# Variants of an antibody Fv against silkworm TDRD12

The target is the putative ATP-dependent RNA helicase TDRD12 from Bombyx mori.

Target sequence: LSKPKICWSQNKNTVKLKILIAGIEDYKLKIEDRAVAFSANHCDVEYGFKLELYGVVDVNKSRHSNKGQYVLVTMTKLMCRNWLALT

Starting Fv, with heavy (H:) and light (L:) chains each numbered sequentially: VH: QVQLVQSGAEVKKPGASVKVSCKAFGYTFTGHWMHWVRQAPGQGLEWVGWINPNEGFTKYAQKFQGRVTMTRDTSISTAYMELSRLRSDDTAVYYCARWEEDWNFGAFDVWGQGTMVTVSS VL: DIQMTQSPSSVSASVGDRVTIACRASQDIYSHLNWYQQRPGKAPQLLIYASSSLQSGVPSRFSGSGSGTDFTLTINSLQPEDFATYYCQQYDYMPYTFGGGTKLEIK

Backbone model:
Amino acid sequence: LSKPKICWSQNKNTVKLKILIAGIEDYKLKIEDRAVAFSANHCDVEYGFKLELYGVVDVNKSRHSNKGQYVLVTMTKLMCRNWLALT
Amino acid sequence: QVQLVQSGAEVKKPGASVKVSCKAFGYTFTGHWMHWVRQAPGQGLEWVGWINPNEGFTKYAQKFQGRVTMTRDTSISTAYMELSRLRSDDTAVYYCARWEEDWNFGAFDVWGQGTMVTVSS
Amino acid sequence: DIQMTQSPSSVSASVGDRVTIACRASQDIYSHLNWYQQRPGKAPQLLIYASSSLQSGVPSRFSGSGSGTDFTLTINSLQPEDFATYYCQQYDYMPYTFGGGTKLEIK
Repeated sequence: LSKPKICWSQNKNTVKLKILIAGIEDYKLKIEDRAVAFSANHCDVEYGFKLELYGVVDVNKSRHSNKGQYVLVTMTKLMCRNWLALT
Repeated sequence: QVQLVQSGAEVKKPGASVKVSCKAFGYTFTGHWMHWVRQAPGQGLEWVGWINPNEGFTKYAQKFQGRVTMTRDTSISTAYMELSRLRSDDTAVYYCARWEEDWNFGAFDVWGQGTMVTVSS
Repeated sequence: DIQMTQSPSSVSASVGDRVTIACRASQDIYSHLNWYQQRPGKAPQLLIYASSSLQSGVPSRFSGSGSGTDFTLTINSLQPEDFATYYCQQYDYMPYTFGGGTKLEIK
């Protein structure tokens, strides 16, 4: 499995993750309390990863969307504080 | 000053192709995605596709798939859109537009002046 | 694809009037909605981003509001230069889509 490049940003309430695969048509993404998993087939390459998150997120207030240049994952933190790292 | 300057108006016959250019000034060309949007006379805005100038990746609206090709030349900071097998309903103004974004927003913040493409027999 | 519906398609108003233009998305787009102004014969220009934030240089008589599926653009105290066509555009999910436009004409 190829791992796509990722980058992330946060404030006290949210963590945002960019999955840097451009032009993707289809993907699977699962957000769990303390994990996020991604998989896709794109241009005959199989991509995937699972991240164990530093903190706990509220799954029901977390979401993802295809932005064209990347997939954006927006996760709401359960505890409103800065994380020391993504994982 | 950030600016997008497009090539001049074109008159074409059905079945021909047209290639419109969009030259960028005042910013790092490869740092922003470029979109193409068209507008038929008296009509609204219709998204045609995008190109990532850094890597050359493209995505096209389904109705243009197979007829449009978007390219760029990073050495002269220029994006191109070529539309083939032209039909009369391709008559429109074609705009290039820079997509500006960060973690919290996204928008077409700079537009080219538009290129009128007229397809008539 | 996310469908964007603008209403009204046109409106006639006088200088000094207050005008409200509506835009509805076919699904929740949160606050991922922009407004553009297009004067006759000109390219569109960004007016409002993220539902309610004014682009630099845009007069304060313009305001945007809404979230979810229902959005409005409000112009207070219309000026002669405000007679134009206004488009909403969502950027929540590709492909990014525009509303059909609202033409604002002088009465």

All structures and binding outcomes described here are computed predictions, not measurements.

## 1. L:Y91W

Against the target, L:Y91W makes for an essentially unchanged binder in the prediction. L:Tyr91, in CDR-L3, hydrogen-bonds to target Lys67 through its backbone, so tryptophan can keep that bond. The larger ring also rests against Lys67, as L:Tyr96 now does, but H:Trp33 loses its hydrogen bond to target Gln69. Gain and loss may cancel, and the starting design remains the baseline.

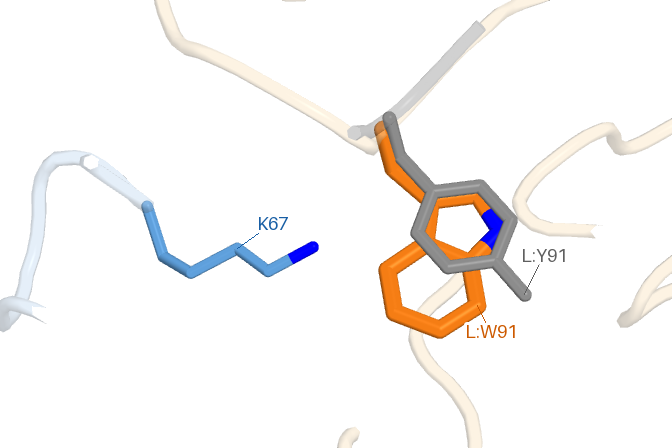
L:Y91W beside target Lys67, with the old side chain in gray, the new one in orange and the target in blue. Here and below, any dashes link polar atoms that lie close in one sampled model; the text follows the consensus of the predictions, so the two can differ.

## 2. L:Y96Q

The predicted effect of L:Y96Q on binding is negligible. L:Tyr96, also in CDR-L3, hydrogen-bonds to the backbone of target Lys67, whereas glutamine finds no lasting partner. The bond from H:Trp33 to target Gln69 disappears again. These bonds seem to contribute little, which is plausible where water can replace a lost partner. The baseline keeps its tyrosine.

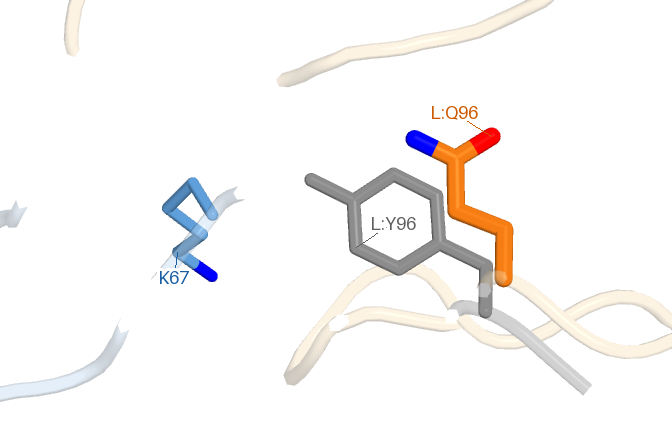
L:Y96Q with target Lys67.

## 3. H:F57W/L:Y30D

H:F57W/L:Y30D is expected to leave the Fv binding about as tightly as before. In CDR-H2, H:Trp57 keeps the phenylalanine's contact with target Ala22 and extends to Cys43. In CDR-L1, L:Tyr30 lies against target Arg63, but the shorter aspartate only grazes it, despite their opposite charges.

Elsewhere, H:Asn104 loses its hydrogen bond to target Lys16, and L:Asp92 and L:Met94 lose backbone bonds to target Lys67 and Asn66, respectively. The changes could each be neutral or could offset one another. Neither is kept.

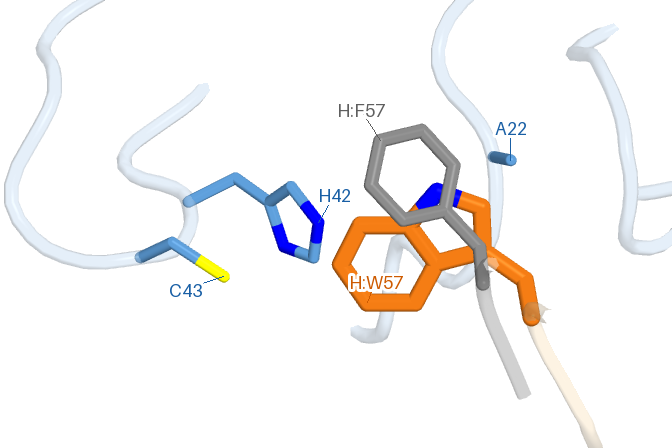
H:F57W with target Ala22, His42 and Cys43.

## 4. H:F57Y/L:H32Y

Relative to the baseline, H:F57Y/L:H32Y gives a tighter predicted binder. In CDR-L1, L:His32 hydrogen-bonds to target Arg63; the tyrosine replacing it lies against target Lys67, while L:Tyr30 takes up a hydrogen bond to Arg63. H:Tyr57 gives up the contact with target Ala22 in this model, and H:Trp103 loses a backbone bond to target Lys16.

An aromatic ring suits the long hydrocarbon stem of a lysine, so the light-chain change offers a plausible explanation, but neither change is tested alone. Both enter the baseline.

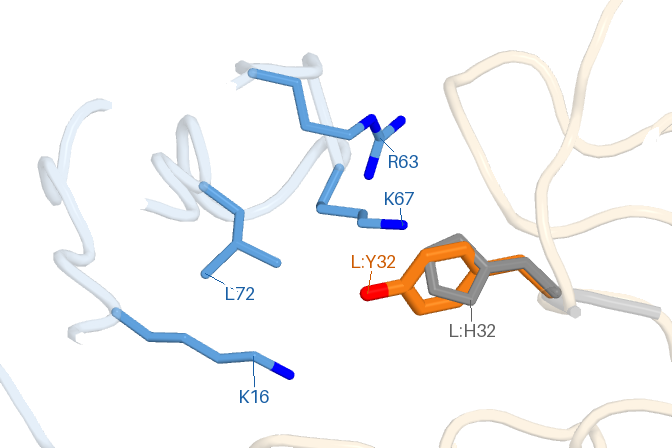
L:H32Y with target Lys16, Arg63, Lys67 and Leu72.

## 5. H:W33K/H:Y57F

As a variant of the baseline, H:W33K/H:Y57F is predicted to be a far weaker binder. H:Trp33, in CDR-H1, sits against target Ala22 and Gln69 and hydrogen-bonds to the latter, while H:Tyr57 has no persistent contact. The mutant cannot be placed reliably on the target, so its contacts are unknown.

Because earlier designs tolerate H:Phe57, suspicion falls on trading the broad tryptophan ring for a flexible, charged lysine, although the pairing prevents proof. Both changes are dropped.

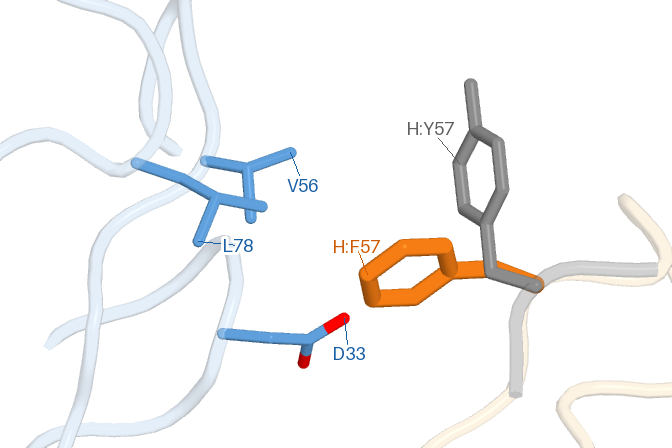
H:Y57F with target Asp33, Val56 and Leu78, the old binder laid onto the new pose.

## 6. H:W99E

H:W99E makes for a much worse binder in the prediction. H:Trp99, in CDR-H3, only brushes target Gln69, yet with glutamate there the complex has no trustworthy arrangement. Direct contacts do not explain so large a loss. The tryptophan may support the loop's shape or the packing between the antibody chains, and it stays.

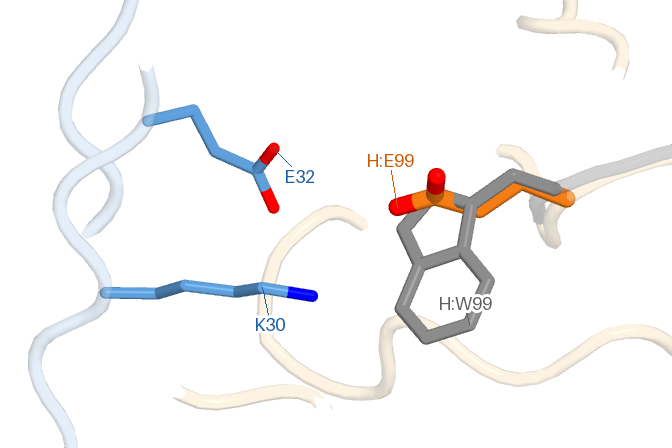
H:W99E with target Lys30 and Glu32, the old binder superimposed on the new pose.

## 7. L:M94F

The computed effect of L:M94F is a large increase in binding. L:Met94, in CDR-L3, touches target Lys67 and Gly68 and shares a backbone-to-backbone hydrogen bond with Asn66. Phenylalanine keeps that bond and the Gly68 contact, but leaves Lys67. Meanwhile, H:Trp50 shifts from target Gly23 onto Gly68 and Gln69.

Glycine has no side chain, so a flat ring can lie close against its backbone. The gain may come from seating both aromatic residues on this target loop. L:Phe94 joins the baseline.

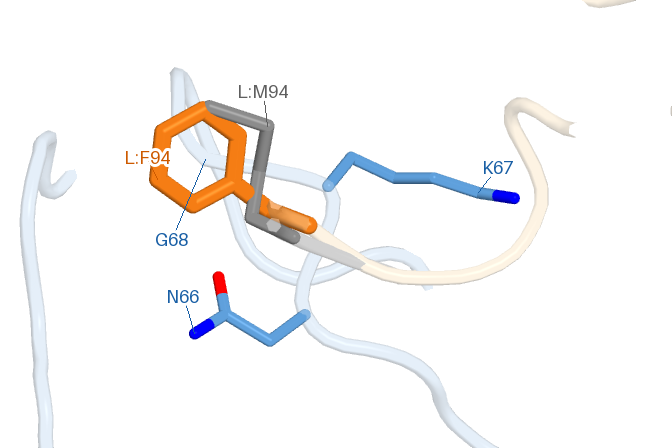
L:M94F with target Asn66, Lys67 and Gly68.

## 8. H:W50K

H:W50K is expected to leave the Fv binding far less tightly. H:Trp50, in CDR-H2, covers target Gly68 and Gln69, and the lysine mutant yields no dependable model of the complex. Lysine probably fails to supply the flat surface this loop accepts, and its charge would be costly to bury. The baseline is unchanged.

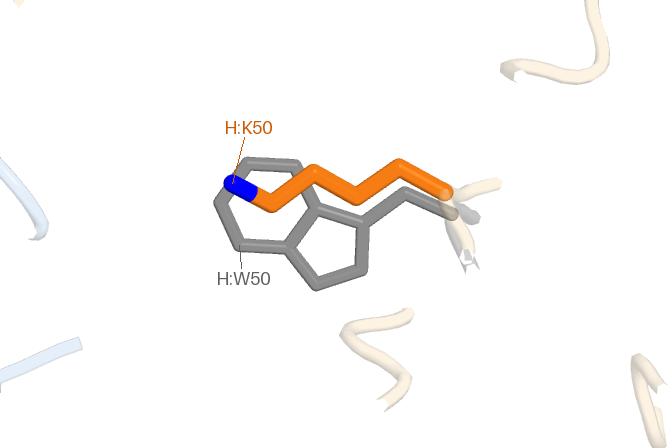
H:W50K, with the old binder laid onto the new pose and no target residue near enough to draw.

## 9. H:N104W

Relative to the baseline, H:N104W is modelled as neither appreciably tighter nor looser. H:Asn104, in CDR-H3, hardly reaches target Lys16, whereas tryptophan spreads across Asn11, Thr14 and Lys16. L:Tyr32 and the backbone of H:Trp103 also gain hydrogen bonds to Lys16.

More contact need not mean more affinity: stripping water from these polar residues may cost as much as covering them returns. The change is not carried forward.

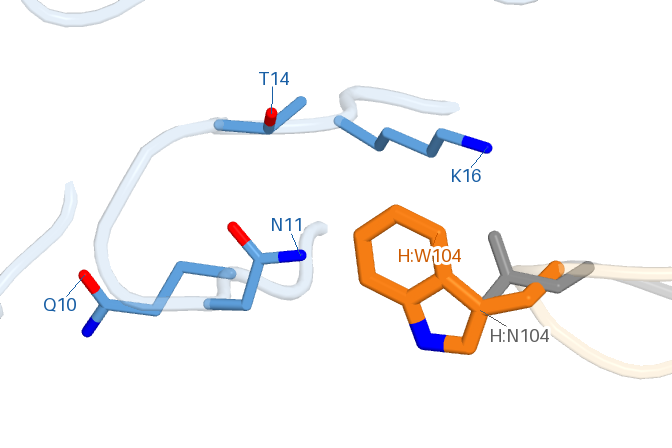
H:N104W with target Gln10, Asn11, Thr14 and Lys16.

## 10. L:D92Q

As a variant of the baseline, L:D92Q is a much weaker predicted binder. L:Asp92, in CDR-L3, forms salt bridges with target Arg63 and Lys67, plus backbone hydrogen bonds to Ser65 and Lys67. Glutamine keeps the backbone bonds and adds side-chain bonds to the same residues, but has no charge for salt bridges.

L:Tyr30 also loses its bond to target Arg63, and H:Trp50 slides from target Gly68 and Gln69 to Ala22 and Gly23. Neutral hydrogen bonds appear to be a poor substitute for charge pairing in this basic patch. The aspartate stays.

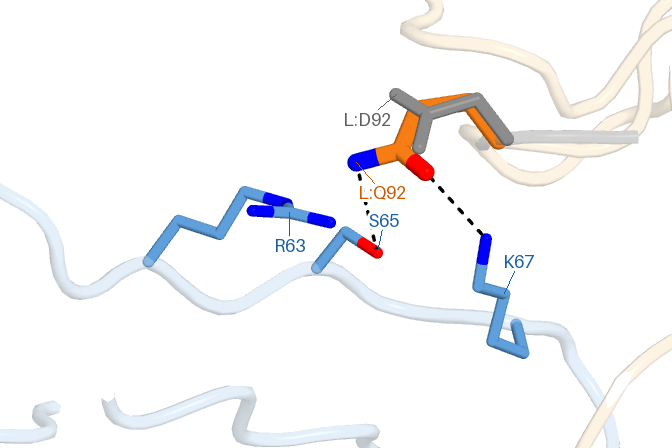
L:D92Q with target Arg63, Ser65 and Lys67.

## 11. H:N104D

Against the target, H:N104D makes for a better predicted binder. Aspartate is nearly the same shape as asparagine, but its charge turns a glancing contact with target Lys16 into a salt bridge. Neighbouring H:Trp103 gains a backbone hydrogen bond to target Tyr70. Set beside the neutral result for tryptophan, this suggests that the position rewards complementary charge more than bulk. H:Asp104 enters the baseline.

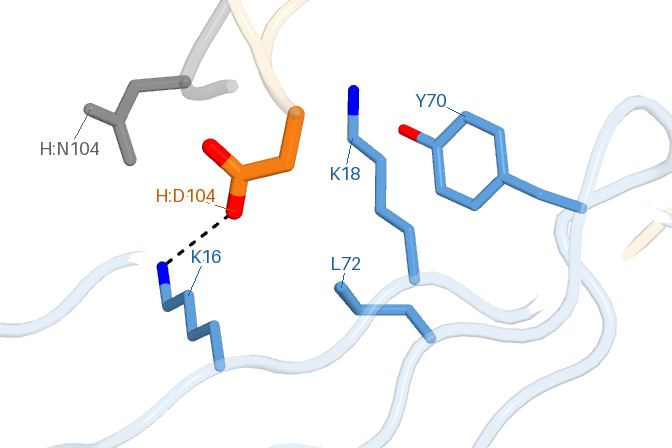
H:N104D with target Lys16, Lys18, Tyr70 and Leu72, the old binder laid onto the new pose.

## 12. H:W50Y/H:D104L

The predicted effect of H:W50Y/H:D104L is a large decrease in binding. Tyrosine offers a smaller ring where H:Trp50 meets target Gly68 and Gln69, and leucine cannot replace the salt bridge from H:Asp104 to target Lys16. No reliable bound arrangement emerges, so there are no new contacts to interpret. Either change or both could be responsible, and neither is kept.

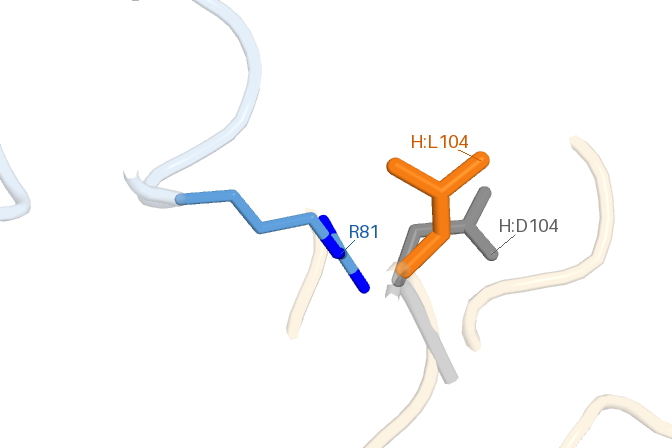
H:D104L with target Arg81, the old binder superimposed on the new pose.

## 13. H:W50H

H:W50H is expected to leave the Fv binding much less tightly. Where tryptophan covers target Gly68 and Gln69, histidine only skims Gln69. L:Tyr32 also comes away from target Lys67, and H:Trp103 loses its backbone bond to target Tyr70.

H:Trp33 regains its bond to target Gln69, and H:Trp103 picks up target Leu17 and Leu72, but these do not compensate. A small, polar ring is apparently insufficient at this position, so H:Trp50 remains.

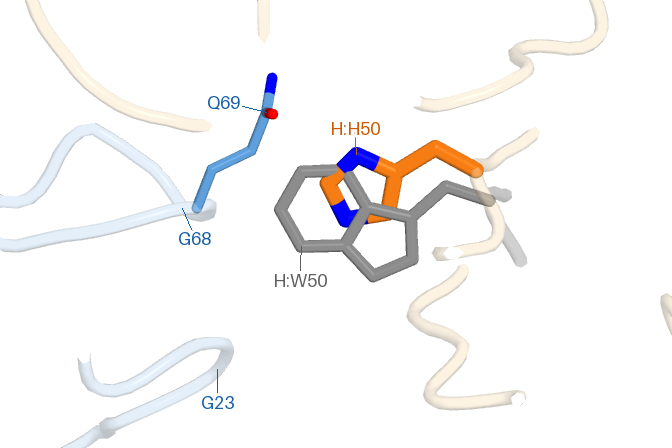
H:W50H with target Gly23, Gly68 and Gln69.

## 14. H:W103Q

Relative to the baseline, H:W103Q gives a slightly looser predicted binder. H:Trp103, in CDR-H3, lies across target strand residues Cys7, Trp8, Ser9, Lys16 and Lys18, with backbone hydrogen bonds to Lys18 and Tyr70. Glutamine retains only the bond to Lys18, and H:Tyr57 loses the contact it has by now made with target Ala22.

The penalty is modest for so much lost surface, perhaps because H:Asp104 settles against target Lys16 and Leu72. The baseline keeps the tryptophan.

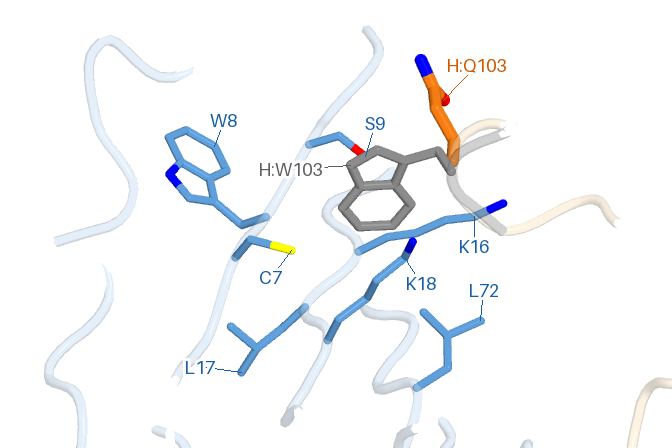
H:W103Q with target Cys7, Trp8, Ser9, Lys16, Leu17, Lys18 and Leu72.

## What the target wants from a binder

The best design is mutant 11, which carries H:F57Y/H:N104D/L:H32Y/L:M94F. It is predicted to bind far better than the start, with a confidently modelled interface.

Final sequence: VH: QVQLVQSGAEVKKPGASVKVSCKAFGYTFTGHWMHWVRQAPGQGLEWVGWINPNEGYTKYAQKFQGRVTMTRDTSISTAYMELSRLRSDDTAVYYCARWEEDWDFGAFDVWGQGTMVTVSS VL: DIQMTQSPSSVSASVGDRVTIACRASQDIYSYLNWYQQRPGKAPQLLIYASSSLQSGVPSRFSGSGSGTDFTLTINSLQPEDFATYYCQQYDYFPYTFGGGTKLEIK

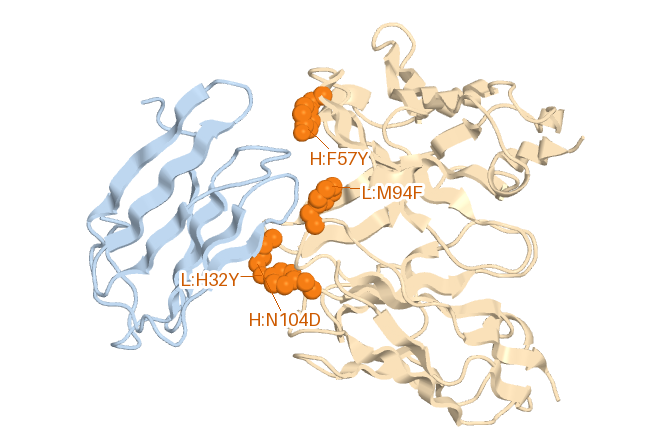
The whole final complex, with the target in pale blue, the binder in pale orange and the side chains that differ from the start as orange spheres.

The predictions favor broad aromatic side chains around the target's Lys67–Gln69 loop, especially L:Phe94 on Gly68 and H:Trp50 on Gly68 and Gln69. They also favor acidic side chains facing the target's basic residues: L:Asp92 at Arg63 and Lys67, and H:Asp104 at Lys16.

L:Tyr32 and H:Tyr57 are supported only as a pair; in the final model, the first meets target Lys67 and the second meets Ala22 and Gly23. H:Trp99 appears important despite its scant contact, H:Trp33 probably matters, and H:Trp103 offers a small advantage over glutamine. H:Lys59 pairs with target Glu25 and H:Glu101 bonds to target Tyr70, but neither is tested.

The predictions argue against shrinking H:Trp50, neutralizing L:Asp92, or putting charged residues in place of H:Trp50, H:Trp99 and probably H:Trp33. Extra bulk from L:Trp91 or H:Trp104 adds contact without a predicted gain in binding.